Interviewer: The target is the XRE-family helix-turn-helix domain of a bacterial DNA-binding transcriptional regulator: MAEVFGKRVREVRHERGWTQEQLAFEAGVKRAYLSEVENGQRNVSLDVVEKLAKALGVGPEALVAE

The starting antibody Fv, numbered sequentially along each chain, is: VH: QVQLQESGPGLVKPSQTLSLTCTVSGYSKKPVYTWNWIRQHPGKGLEWIGYIFSKTFIAYNPSLKSRVTISRDTSKNQFSLKLSSVTAADTAVYYCARFSGSKHYWGQGTLVTVSS VL: DVVMTQSPLSLPVTLGQPASISCRSSQSLGPKYFKNFLEWFQQRPGQSPRLLIYGVSKRASGVPDRFSGSGSGTDFTLKISRVEAEDVGVYYCYQAFVSEYTFGQGTKLEIK

In silico complex, binder last:
């Protein structure tokens, strides 16, 4: 879960042309935390899933669906 | 096994609010679902209305967004659709559906007719 | 909005012959790592829709192997290798990549 979620976040962020700083700002999370999430080093709460999905303009299934 | 059933009035007058409830039964452990409303006009295709994922994450079809509200009552295992200011063009079969990855569950659909 | 465009909209087929339905999206649906975003639904006459294919090419539980999906980027295809009488109905492609989900117009499959 954590590795797949982090990879999906990074790929969608790259498609938007955003840096980690830009996504972190838009999602309201710390850049260092986002870096750990993208590298699969964190299990994320539903709150973080929502923040990232909203910032990236994708549905929640895009990030969490198996 | 999860089952979904739509309920609400089958006849609604123009300018009123269409109100439907989806009752969910069966075992559900995971919080990661989208709870959807979809409609199908007579002889036409499927039109997605919107979903609720959480109290703070709701998405709507842009063409309906100004008139639609979707809400969920987890204590009653229900989620609801309100569509305001209806006209005859809102006559359709309305489906509720739970979507998650490779498993989707649909209600049987309920016809709502908007007529004087 | 992501627009999903199906072709053909009406598909008469002889029993036992193959059928093919095309779906085109107005934007990429996250190709390499996000194949869960393009799905196909089947709606038999008088029934609710059911999931046939998810992730572009994965068959849902209970779906016969005569159904297959393929595609990438913006172009996707549903194929039925040998049409059976029970396959009559309307087929929809569907995207769940962006936050506002969308269906294609539907393709009505009929037996000649």

Where does it sit?

Designer: All structures and binding changes here are computed, not measured. I call binder residues heavy or light; the rest belong to the target. Heavy Phe53 and Phe57 lie against the target's Glu50 and Pro60, while both chains hydrogen-bond to Glu61. Light CDR1 meets the helix bearing Arg8 and Glu11, and light CDR3 follows the Gly57 to Gly59 loop.

Interviewer: How do light Asn36 to Leu and Tyr101 to Val fare?

Designer: They rank lower than the start, which remains the parent sequence. Light Leu36 reaches Arg8, but light Val101 cannot make the tyrosine's hydrogen bond to Glu61, and a backbone bond to Gly57 disappears.

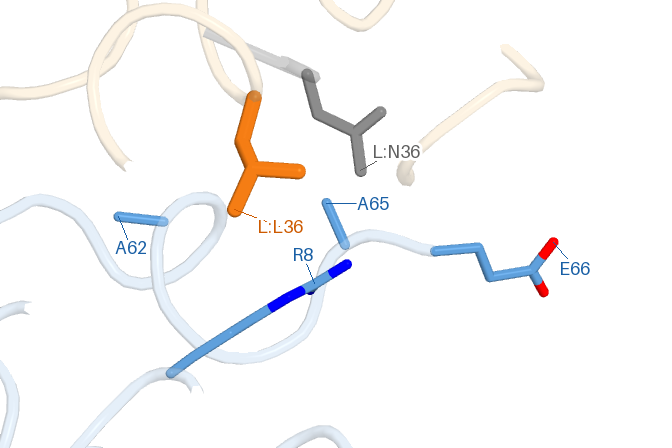
Light Asn36 to Leu, with the old side chain gray, the new one orange, and target Arg8, Ala62, Ala65 and Glu66 blue. Only one of the repeated predictions is pictured each time, with dashes for its possible hydrogen bonds; a bond that most other predictions lack is treated as absent in the text.

Interviewer: What about light Phe37 to Leu with Ser99 to Lys?

Designer: This step is predicted to boost binding and becomes the parent sequence. Light Leu37 still touches Ala62, while light Lys99 keeps the backbone bond to Gly57 and adds packing against Gly57 and Val58. Heavy Ser102 gains a bond to Glu66. Lysine's long hydrocarbon stem may help, though neither substitution is isolated.

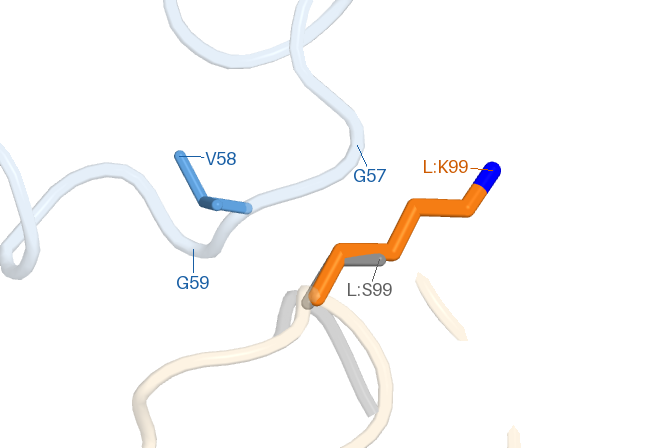
Light Ser99 to Lys beside target Gly57, Val58 and Gly59.

Interviewer: And light Tyr101 to Arg?

Designer: That is a large predicted loss. Arginine forms a salt bridge with Glu61, which tyrosine only grazes, but bonds to Gly57 and Glu66 and a Pro60 contact vanish. Accommodating the charge pair apparently disturbs the surrounding fit.

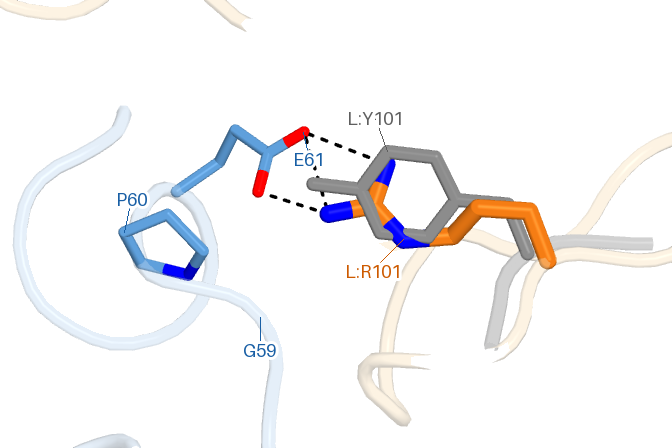
Light Tyr101 to Arg near target Gly59, Pro60 and Glu61.

Interviewer: Heavy Phe53 to Val with light Gly30 to Lys?

Designer: The pair ranks far lower. Valine removes a ring that rests on Glu50 and Pro60, but the modelled placement is too uncertain to describe new contacts or divide the blame.

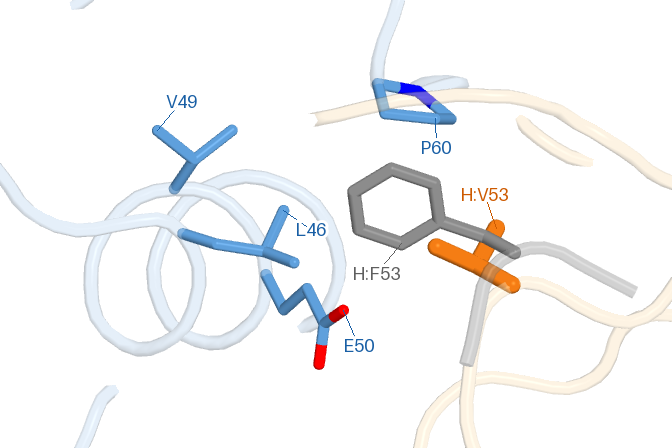
Heavy Phe53 to Val with target Leu46, Val49, Glu50 and Pro60.

Interviewer: What does heavy Thr56 to Lys do?

Designer: It is predicted to stabilize the complex and is carried forward. Threonine's hydrogen bond to Glu50 goes, while the backbone bond to target Lys54 stays. The contacts don't explain the gain; a positive charge near Glu50 might.

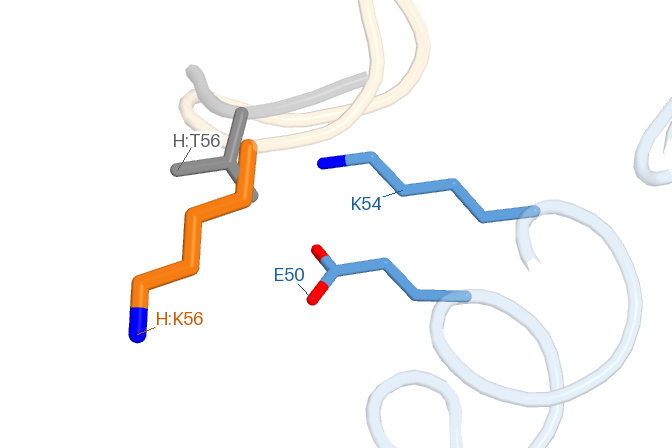
Heavy Thr56 to Lys beside target Glu50 and Lys54.

Interviewer: Light Pro31 to Leu?

Designer: It is predicted to diminish binding. Leucine retains Glu11 and Glu15, but both it and light Phe97 lose touch with Val12. New backbone bonds to Arg8 and Glu11 seemingly fail to repay that hydrophobic packing and a lost bond to Glu61.

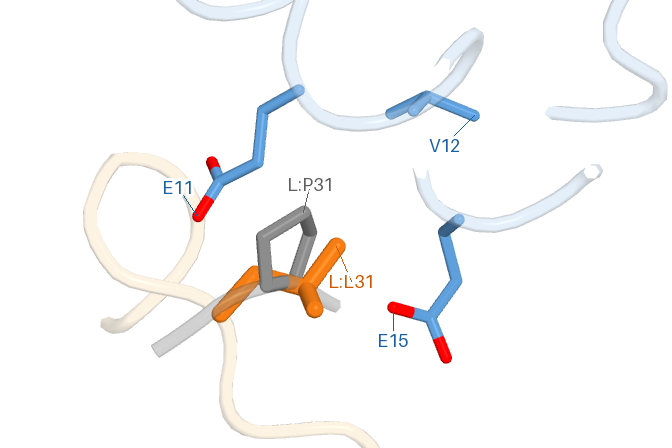
Light Pro31 to Leu with target Glu11, Val12 and Glu15.

Interviewer: How about heavy Val32 to Asn, with light Gly30 to Ser and Tyr33 to Phe?

Designer: The prediction is strongly deleterious. Heavy Asn32 keeps Val64 but loses Pro60, a nonpolar surface that probably suits valine better. Light Phe33 settles against Glu11 as light Pro31 leaves it, and light Ser30 makes no lasting contact. Any of the three could be responsible.

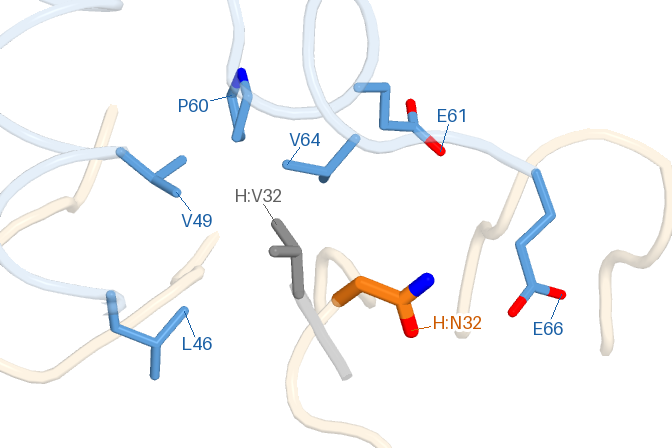
Heavy Val32 to Asn near target Pro60, Glu61 and Val64.

Interviewer: And light Gly30 to Lys alone?

Designer: It ranks far lower. Glycine only brushes Glu15 and lysine finds no steady partner, yet contacts with Pro60, Glu61 and Val12 disappear elsewhere. Glycine may permit a loop shape that larger residues disfavor. This substitution could account for much of its earlier pair's loss.

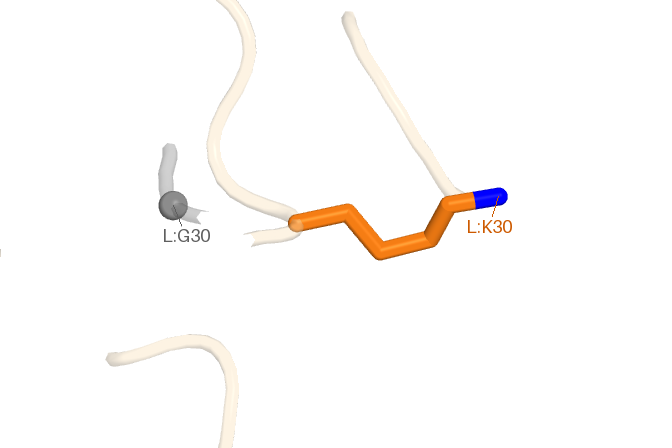
Light Gly30 to Lys, with the old binder laid onto the new pose and no target residue close enough to draw.

Interviewer: Heavy Phe57 to Asp with Gly101 to Ala?

Designer: Together they are predicted to destabilize the complex greatly, and no reliable pose emerges. In the parent sequence, the ring covers Glu50, Ala53, Lys54 and Pro60, and the glycine backbone bonds to Glu61. Aspartate would sacrifice that cover and might repel Glu50.

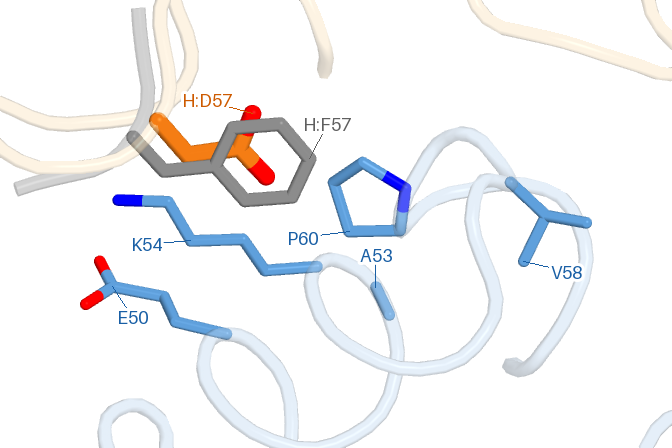
Heavy Phe57 to Asp with target Glu50, Ala53, Lys54 and Pro60.

Interviewer: What happens with light Pro31 to Ala and Phe34 to Trp?

Designer: A large predicted loss follows. Tryptophan adds Lys7 and Glu11 to phenylalanine's Arg8 and Val12, but alanine gives up Val12 and Glu15. Contacts with Pro60, Glu61 and Gly57 also go, suggesting that the reshaped loop shifts the binder.

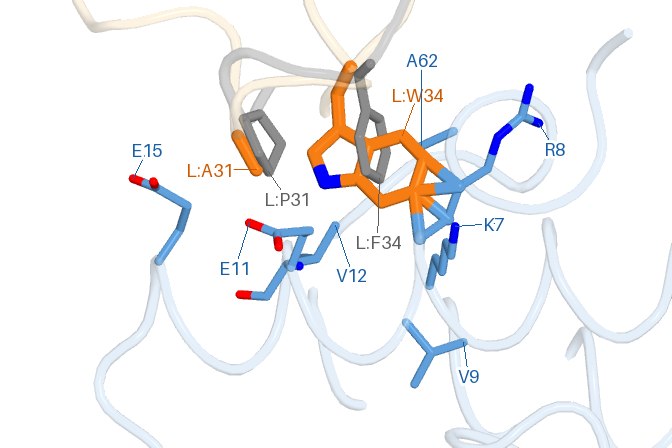
Light Phe34 to Trp and Pro31 to Ala near target Lys7, Arg8, Glu11, Val12 and Glu15.

Interviewer: Heavy Ser100 to His, with light Ser28 to Thr and Tyr101 to Gly?

Designer: This step ranks far lower. Heavy positions 100 and 101 both lose their backbone bonds to Glu61, and light Gly101 lacks even the tyrosine's faint contact there. Light Thr28 skims Glu15 as serine does, so the damage probably centers on Glu61.

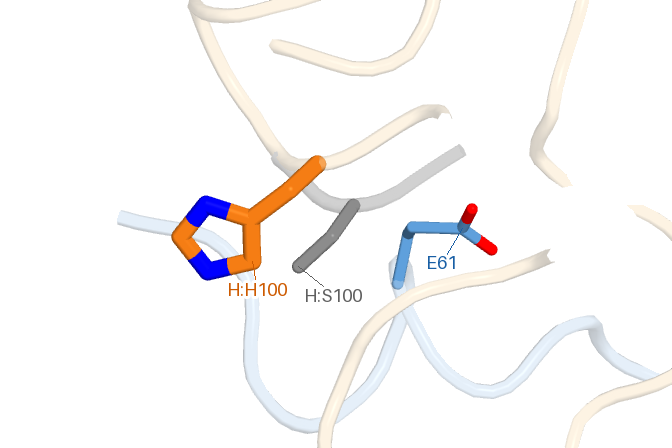
Heavy Ser100 to His beside target Glu61.

Interviewer: Heavy Tyr51 to Phe and Ser54 to Arg, with light Pro31 to Leu?

Designer: They are predicted to be beneficial, and all three enter the parent sequence. Where serine hydrogen-bonds to Glu50, heavy Arg54 lies along Leu46 and forms salt bridges with Asp47 and Glu50. Heavy Phe51 eases off Pro60, light Leu31 again loses Val12, and heavy Thr34 bonds to Glu61 as heavy CDR3 lets go. Arginine is the plausible driver, since the leucine alone ranks lower, but that is an inference.

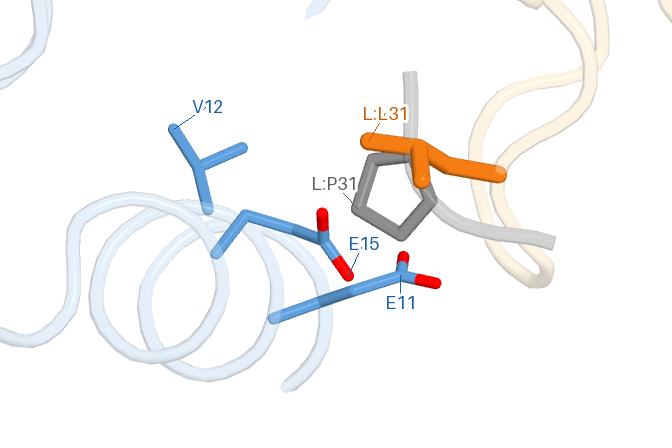
Light Pro31 to Leu alongside target Glu11, Val12 and Glu15.

Interviewer: What of heavy Lys55 to Ser with light Phe34 to Gly?

Designer: The step is predicted to be neutral, so the parent sequence stays. Serine preserves the backbone bond to Glu50. Glycine abandons most of the ring's contact with Arg8, Val12, Ala62 and Leu63, perhaps offset by new packing from other residues on Val58, Ala62 and Glu66.

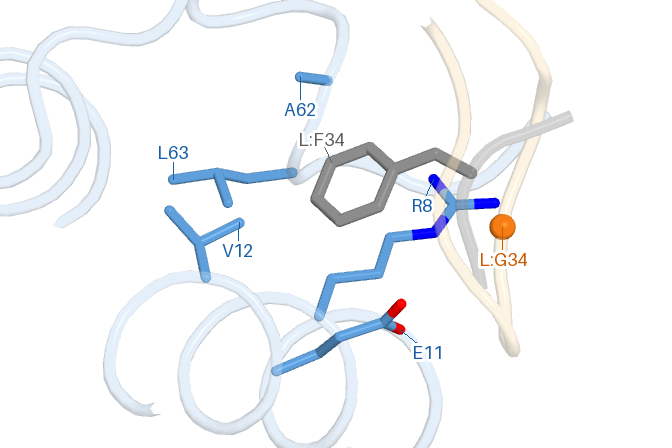
Light Phe34 to Gly with target Arg8, Val12, Ala62 and Leu63.

Interviewer: Heavy Phe53 to Asn and Lys55 to Arg?

Designer: These are predicted to diminish binding sharply, leaving no trustworthy pose. Arginine could in principle keep lysine's backbone bond to Glu50, so suspicion falls on removing the ring from Val49, Glu50 and Pro60.

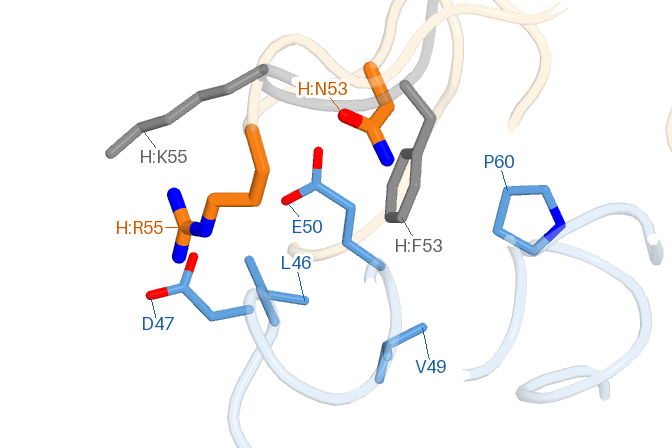
Heavy Phe53 to Asn and Lys55 to Arg, laid onto the earlier pose, near target Val49, Glu50 and Pro60.

Interviewer: How do heavy Arg54 to Trp and light Lys99 to Val compare?

Designer: They rank lower. Valine reproduces lysine's contacts with Gly57 and Val58. Tryptophan touches Leu46 and Glu50 and hydrogen-bonds to Asp47, but forfeits arginine's salt bridges. Charge seems to matter at that position, even though heavy Lys55 now pairs with Asp47.

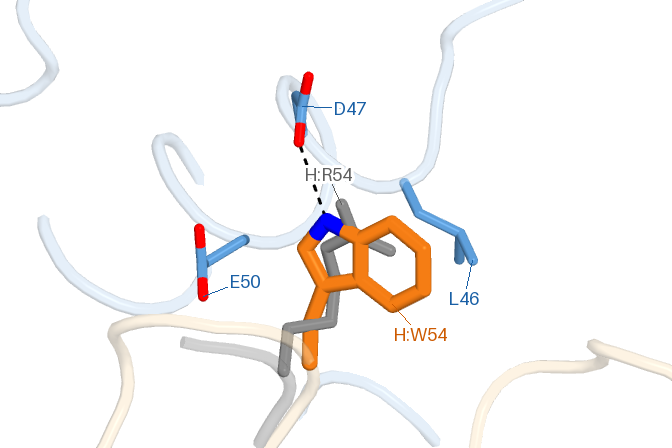
Heavy Arg54 to Trp beside target Leu46, Asp47 and Glu50.

Interviewer: Heavy Val32 to Tyr with light Tyr33 to Phe?

Designer: That is a predicted loss. Heavy Tyr32, like asparagine earlier, keeps Val64 but loses Pro60. Light Phe33 retains packing on Glu11 alone, shedding Lys7, Arg8 and the backbone bonds. Either substitution could contribute.

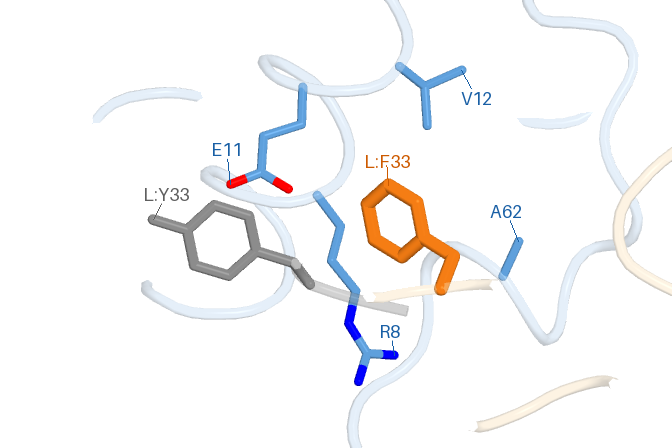
Light Tyr33 to Phe, with the old binder laid onto the new pose, near target Arg8, Glu11 and Val12.

Interviewer: And heavy Phe51 to Thr, Phe57 to Ile and Ser100 to Ala?

Designer: They are predicted to be strongly deleterious, with no dependable placement. Heavy Phe51 and Ser100 hardly meet the target in the parent sequence, so losing heavy Phe57's flat surface against Ala53, Lys54 and Pro60 is a likely, though unproven, cause.

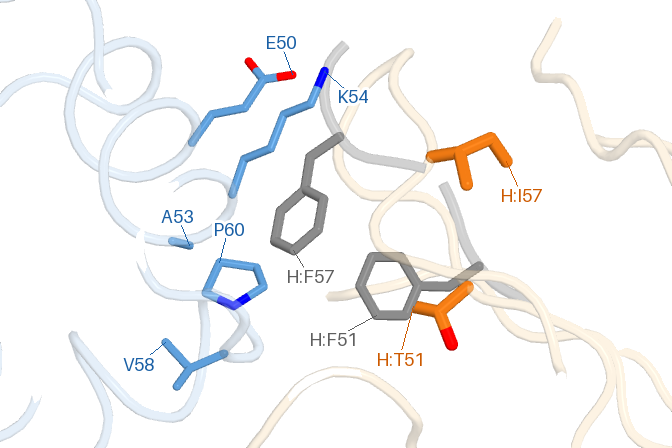
Heavy Phe57 to Ile and Phe51 to Thr with target Glu50, Ala53, Lys54 and Pro60.

Interviewer: Which design ranks highest overall?

Designer: The one carrying heavy Phe51, Arg54 and Lys56 with light Leu31, Leu37 and Lys99. It ranks far higher than the start, with a confidently predicted interface: VH: QVQLQESGPGLVKPSQTLSLTCTVSGYSKKPVYTWNWIRQHPGKGLEWIGFIFRKKFIAYNPSLKSRVTISRDTSKNQFSLKLSSVTAADTAVYYCARFSGSKHYWGQGTLVTVSS VL: DVVMTQSPLSLPVTLGQPASISCRSSQSLGLKYFKNLLEWFQQRPGQSPRLLIYGVSKRASGVPDRFSGSGSGTDFTLKISRVEAEDVGVYYCYQAFVKEYTFGQGTKLEIK

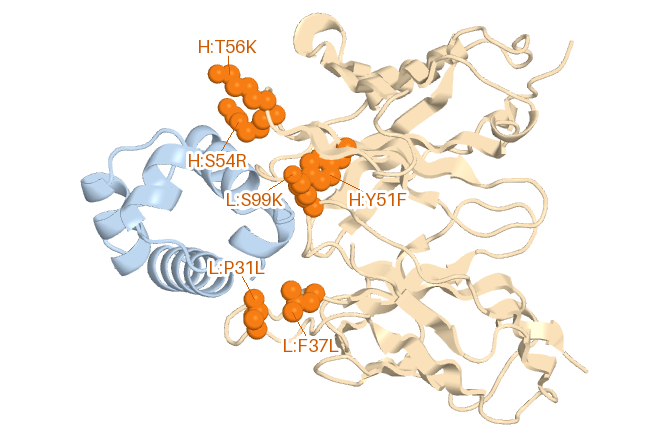
The final complex, with the target pale blue, the binder pale orange and the substituted side chains as orange spheres.

Interviewer: What does this target want from a binder?

Designer: The predictions favor aromatic rings at heavy 53 and 57 and a compact hydrophobic residue at heavy 32, all surrounding Pro60. They also favor positive charge near Asp47 and Glu50, with arginine at heavy 54 and lysine at heavy 56. Of these, only the lysine is assessed alone.

On the light chain, they favor glycine at 30, tyrosine at 33 against Arg8 and Glu11, tyrosine at 101 beside Glu61, and a residue at 99 that packs along Gly57 and Val58 while keeping its backbone bond. They disfavor replacing the heavy 53 and 57 rings with smaller or polar groups, enlarging light Gly30, or adding a salt bridge to Glu61 at the expense of the surrounding contacts.